# Substitutions in a minibinder against a PepSY domain-containing protein

The target is a PepSY domain-containing protein from Mesorhizobium sp. YM1C-6-2.

Target sequence: MTANPAPAQNFCAARAEMVKSLADKFKENPTAVGQIDGSAVIEVFVSEKGSWTILATDTNGQSCVVSAGEGFEFNVAALGEGA

Starting binder: SLDRIPHIQLQESVDANGRPRYRALVVVLAREGGKMKFRPVAAYDLSEDEADELRRAWKGSARRALRFLRKALRRLQ

The two are predicted to dock like this:
């Protein structure tokens, strides 16, 4: 019943370009990093408003968007201010 | 899935003498009540050099980050 193959929505770019775009467009900055496997990391970017983006970045320096959304809940009471 | 991958956050604070203190906070992503959050599962102290390495990994390359993560995650085994 799928009438139309959707284009693959892999937003991929060089990591530096992706990081700059997230900071510039969404004020999302790197917050946590994890290992997917021996050749790639997963990186979580979060803004002060709670928007978030998760990237997968390989050892070739390509980052692709895995997921994004709103409503990231974090405990910031001890900070009192941003960055 | 993402809720099974440990992530590292750098936690910076100061001790009672005003000197910097660094910790690796090990977290997993969790979705609770329709919201995304980090759930802490472990923590350990970092030296100043280790904290600098983590900062450089975030500004550098996946290869550098993998080296740091591999070392950090072995401490959890």
């Amino acid at each position: 019943m799928t009438a139309n193959p959707a284009p693959a929505q892999n937003f991929c770019a060089a990591r530096a370009e992706m990081v700059k775009s997230l900071a510039d467009k969404f004020k999302e900055n790197p917050t946590a990093v994890g290992q997917i496997d021996g050749s790639a990391v997963i990186e979580v970017f979060v803004s002060e408003k709670g928007s978030w983006t998760i990237l997968a970045t390989d050892t070739n320096g390509q980052s692709c968007v895995v997921s994004a959304g709103e409503g990231f809940e974090f405990n910031v009471a001890a900070l009192g201010e941003g960055a | 899935s993402l809720d099974r991958i440990p992530h590292i956050q750098l936690q910076e604070s100061v001790d009672a003498n005003g000197r910097p203190r660094y910790r690796a906070l090990v977290v997993v992503l969790a979705r609770e009540g329709g919201k995304m959050k980090f759930r802490p599962v472990a923590a350990y102290d970092l030296s100043e050099d280790e904290a600098d390495e983590l900062r450089r990994a975030w500004k550098g390359s996946a290869r550098r980050a993998l080296r740091f993560l591999r070392k950090a995650l072995r401490r959890l085994q």

All structures and substitution effects described here are computational predictions, not measurements.

## Design 1: Arg31Leu + Arg63Lys

What does replacing two arginines do to the starting binder?

Result: The pair is predicted to be neutral, so the starting binder remains the current lead. Binder position 31 makes no stable contact either way, while Lys63 rests against target Thr59, which arginine only grazes.

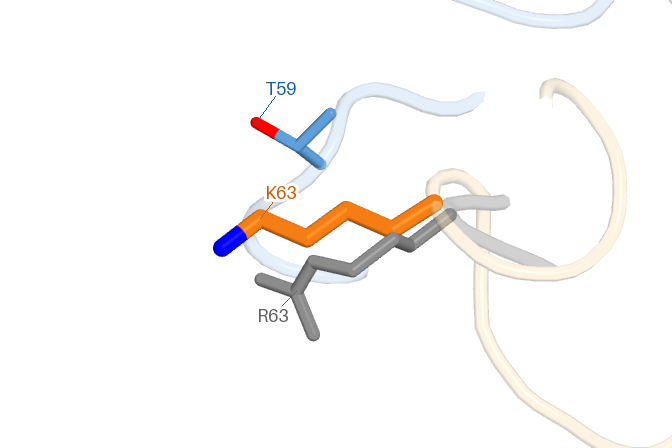
Arg63Lys beside target Thr59, with the old side chain gray, the new one orange and target residues blue. In every panel, a dashed line is a polar contact in that particular model; the text counts only contacts that most of the models share.

## Design 2: Ala62Phe

How does an aromatic ring fare in the binder's second helix?

Result: Ala62Phe is predicted to be strongly deleterious and is dropped. Alanine lies against target Thr57 and Asp58, whereas the variant cannot be placed reliably. The ring is probably too bulky.

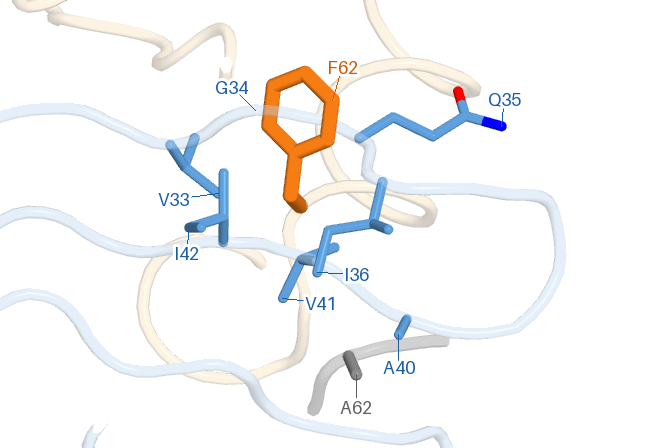
Ala62Phe, overlaid on the earlier pose, near target Val33, Gln35 and Val41.

## Design 3: His7Leu + Ser61Gly

What follows from changing the binder's first strand and a loop together?

Result: This design outperforms the start in silico and becomes the current lead. Leu7 keeps histidine's contacts with target Ala32 and Val33 but loses Gly34 and Ile42, and Gly61 brushes target Arg15. Among other rearrangements, binder Arg63 gains a hydrogen bond to the target's Ser39 backbone. Glycine may let the adjoining helix resettle, but neither substitution can be credited alone.

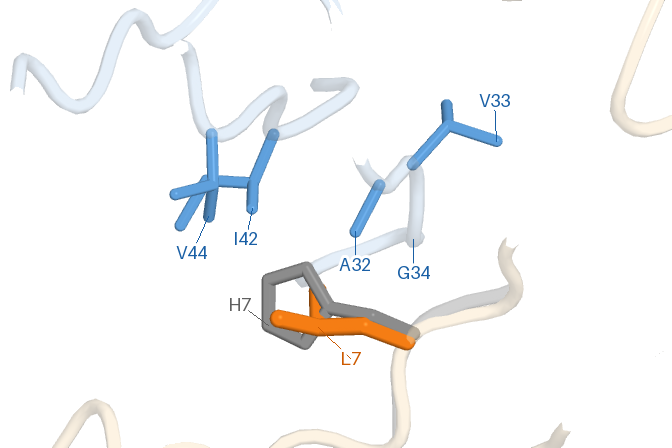
His7Leu near target Ala32, Val33 and Ile42.

## Design 4: Ala62Pro

Does proline suit the start of the second helix?

Result: Ala62Pro is predicted to be beneficial and is carried forward. Alanine by now touches target Val41 and Glu43; proline keeps both and adds Arg15. Its compact ring may steady the helix's first turn without crowding the target.

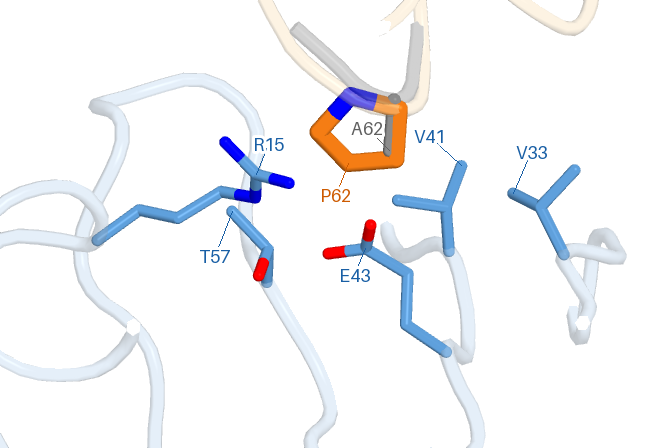
Ala62Pro near target Arg15, Val41 and Glu43.

## Design 5: Phe38Leu

What happens with a smaller hydrophobic residue on the third strand?

Result: Phe38Leu matches the current lead in silico and is not kept. Leucine retains target Phe72 but loses Thr31, Ala32 and Val44. The contacts do not explain why this loss is tolerated.

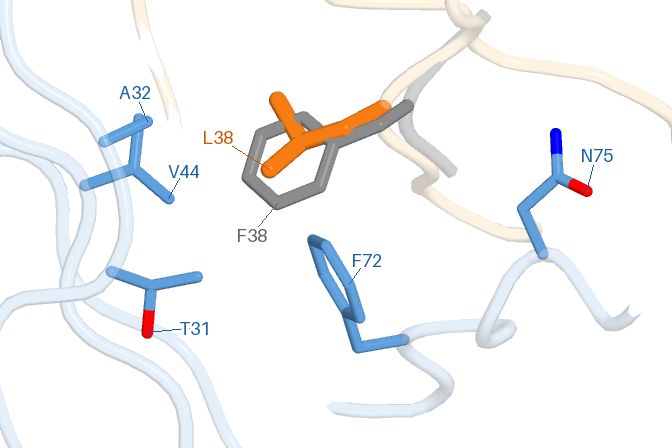
Phe38Leu among target Thr31, Ala32, Val44 and Phe72.

## Design 6: Pro62Glu

How does binder position 62 respond to a negative charge?

Result: Pro62Glu underperforms by a wide margin in silico, so proline stays. Glutamate keeps target Val41 but exchanges Arg15 and Glu43 for Thr57, and binder Arg63 loses its hydrogen bond to target Ser39. Extra length, or charge near target Glu43, may displace the helix.

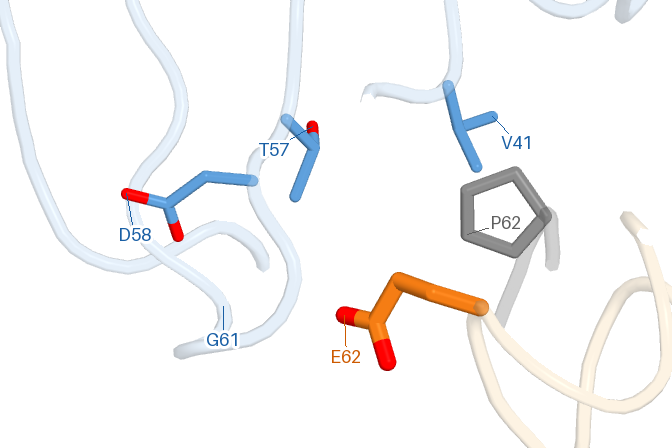
Pro62Glu near target Val41 and Thr57, with the old binder overlaid on the new pose.

## Design 7: Met36Tyr

Is tyrosine preferable to methionine on the third strand?

Result: Met36Tyr is predicted to be deleterious and is discarded. Both residues contact target Trp52 and Phe72, but of the backbone hydrogen bonds to target Gly71 and Glu73, only the latter survives. The rigid ring may disturb strand pairing, outweighing a new salt bridge between binder Lys35 and target Glu73.

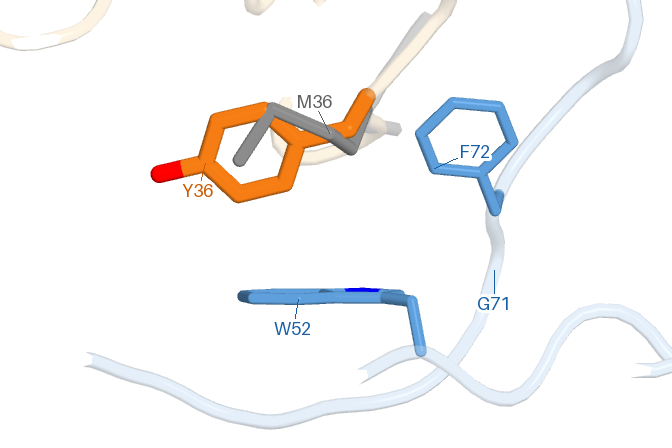
Met36Tyr beside target Trp52, Gly71 and Phe72.

## Design 8: Lys59Gln

What does removing a positive charge from the first helix do?

Result: Lys59Gln is predicted to be neutral, and lysine stays. It only skims target Arg15 here, so losing that contact probably costs little.

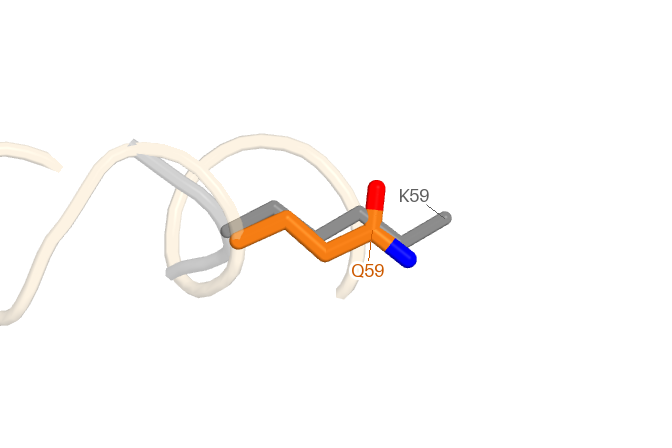
Lys59Gln, with no target residue close enough to draw.

## Design 9: Ala16Gln

Does a longer, polar loop residue make a difference?

Result: Ala16Gln ties with the current lead in silico and is set aside. Neither residue touches the target consistently, and new contacts from binder Arg63 to target Val41 and Thr59 bring no evident gain.

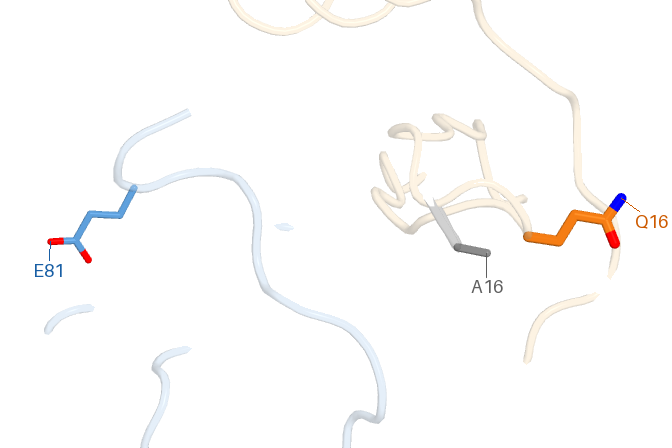
Ala16Gln with target Glu81.

## Design 10: Arg21Lys + Arg31Trp

What comes of replacing two arginines on the second strand?

Result: The prediction is neutral, and neither substitution is kept. Binder position 21 still lacks a stable contact, and Trp31, despite its size, merely grazes target Trp52 as arginine does.

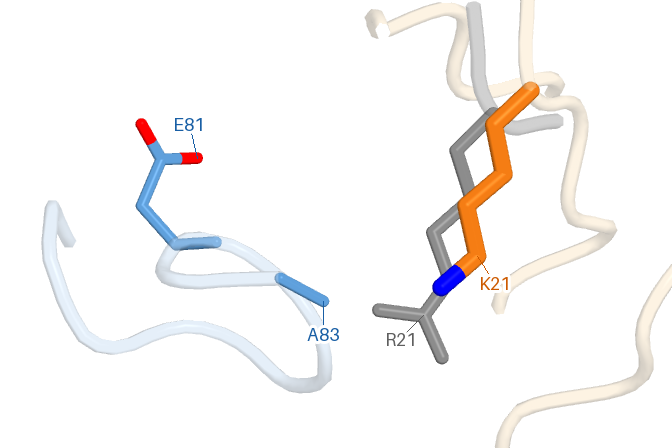
Arg21Lys with target Glu81 and Ala83.

## Design 11: Pro62Tyr

How does a polar aromatic residue compare with proline?

Result: Pro62Tyr is predicted to be highly deleterious and is rejected. Like glutamate, tyrosine touches target Val41 and Thr57 while giving up Arg15 and Glu43. Hydrogen bonds from binder Trp58 and Arg63 to target Glu43 and Ser39, respectively, disappear. Size is the likeliest problem shared by phenylalanine, glutamate and tyrosine.

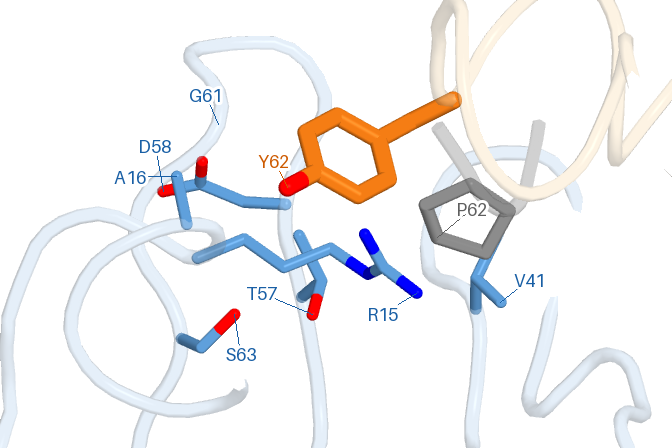
Pro62Tyr near target Arg15, Val41 and Thr57, with the old binder overlaid on the new pose.

## Design 12: Trp58Leu

What happens when the first helix trades tryptophan for leucine?

Result: Trp58Leu outperforms the current lead in silico and replaces it. Leucine keeps target Ala32 and Val33, gives up Pro30, Thr31 and the hydrogen bond to Glu43, and bonds through its backbone to target Arg15. Binder Leu2 and Leu7 gain contact with target Ile42, suggesting that the smaller side chain lets other regions settle closer.

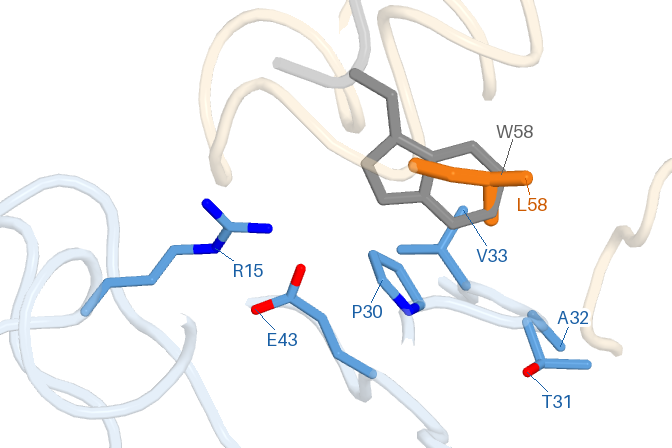
Trp58Leu near target Arg15, Ala32, Val33 and Glu43.

## Design 13: Lys35Glu + Ala65Glu

What is the effect of two added glutamates?

Result: Together they are predicted to be neutral and are not adopted. Both replace residues with only glancing contacts. Glu35 sits near target Glu73, while Glu65 lies against target Val33 and Glu43. Added packing may offset the repulsion between like charges.

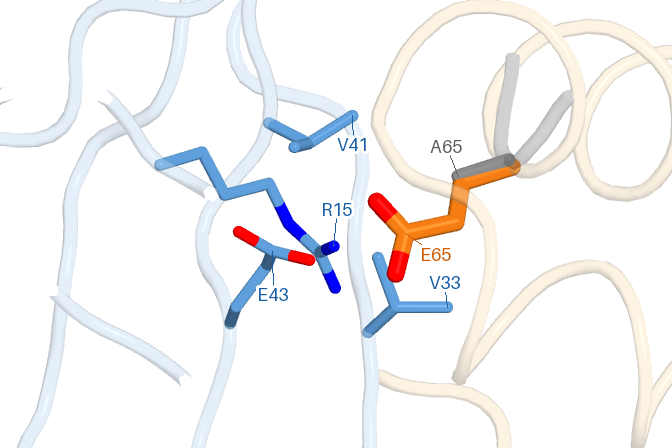
Ala65Glu near target Val33, Val41 and Glu43.

## Design 14: Ile8Phe + Arg21Glu

How does an aromatic strand residue combine with a charge reversal?

Result: The combination is predicted to be beneficial and becomes the current lead. Phe8 keeps the backbone hydrogen bond with target Val33, and position 21 remains without a stable partner. The gains lie elsewhere: binder Gln9 bonds to the target's Thr31 backbone, while binder Leu66 and Leu73 reach target Gly38 and Gln35, respectively.

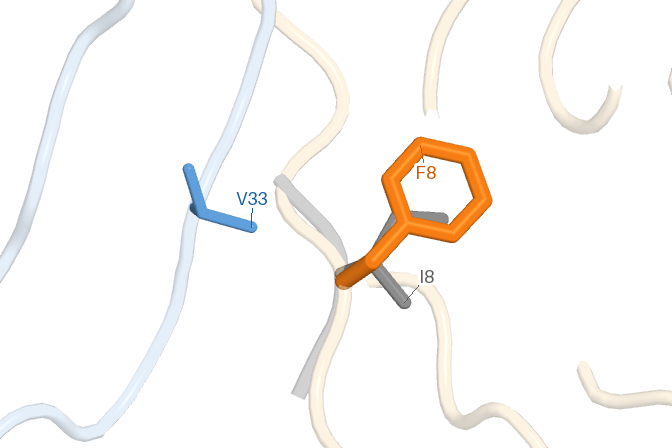
Ile8Phe beside target Val33.

## Design 15: Leu2Trp

Does a larger side chain near the binder's N-terminus matter?

Result: Leu2Trp leaves the prediction essentially unchanged, so leucine stays. Tryptophan keeps target Ile42 and Ile54 and adds Val66 and Ser67. Leucine may already cover the useful part of this hydrophobic patch.

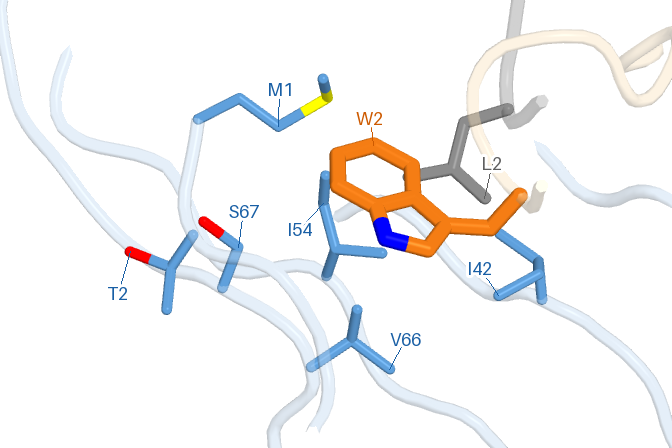
Leu2Trp near target Ile42, Ile54, Val66 and Ser67.

## Design 16: Phe8Gly + Met36Asn

How do glycine and asparagine fare in the strands that pair with the target?

Result: This design underperforms severely in silico and is dropped. Backbone bonds to target Val33 and Glu73 persist, and Asn36 still touches target Trp52 and Phe72, but the binder shifts. Glycine may loosen its strand, and polar asparagine may suit the aromatic patch poorly; their effects cannot be separated.

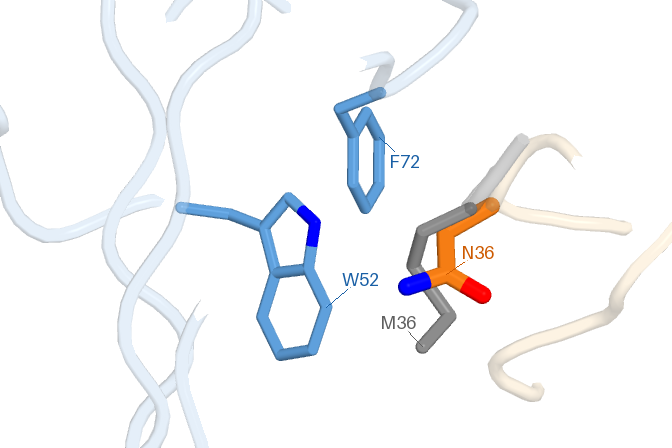
Met36Asn beside target Trp52 and Phe72.

## Design 17: Phe8Ile

What happens if isoleucine returns while binder Glu21 stays?

Result: Phe8Ile is predicted to be deleterious, so phenylalanine is retained. The backbone bond with target Val33 remains, but the contacts gained by binder Gln9, Leu66 and Leu73 in Design 14 vanish. This isolates a contribution from Phe8, probably an indirect effect on how the binder sits.

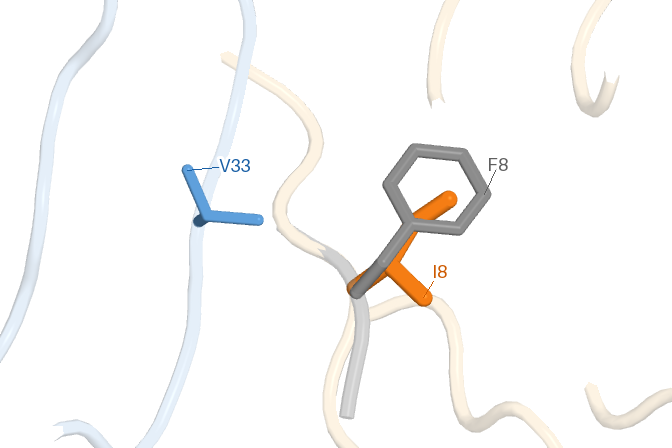
Phe8Ile beside target Val33.

## The overall best design

Design 14 far outperforms the start in silico and has a confidently predicted interface. It carries His7Leu + Ile8Phe + Arg21Glu + Trp58Leu + Ser61Gly + Ala62Pro.

Final sequence: SLDRIPLFQLQESVDANGRPEYRALVVVLAREGGKMKFRPVAAYDLSEDEADELRRALKGGPRRALRFLRKALRRLQ

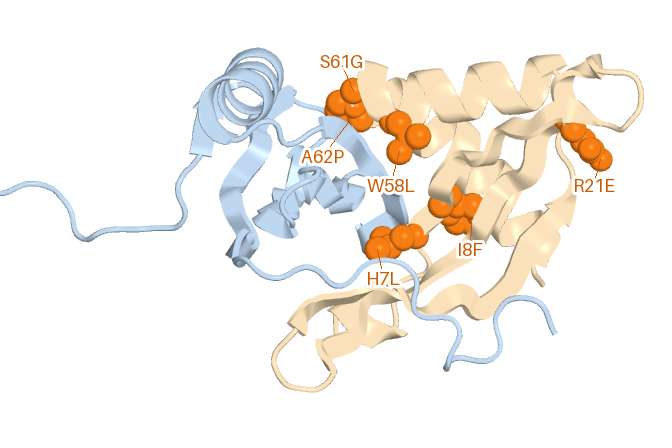
The final complex, with the target pale blue, the binder pale orange and side chains that differ from the start as orange spheres.

## What this target wants from a binder

The predictions favor backbone pairing supported by hydrophobic side chains. Binder position 8 pairs with target Val33 and does better as phenylalanine than isoleucine. Binder position 36 pairs with target Glu73, and flexible methionine is preferred to tyrosine against target Trp52 and Phe72.

Binder position 62 needs a compact residue, with proline ahead of alanine, and position 58 favors leucine over tryptophan against target Ala32 and Val33. Binder leucines 2 and 7 cover target Ile42, while leucines 66, 69 and 73, never varied, meet target Gln35. Binder position 38 accepts phenylalanine or leucine.

The predictions argue against bulky or acidic residues at binder position 62, and against combining glycine at 8 with asparagine at 36. Enlarging position 2 or changing peripheral residues such as 16 and 31 offers no predicted advantage.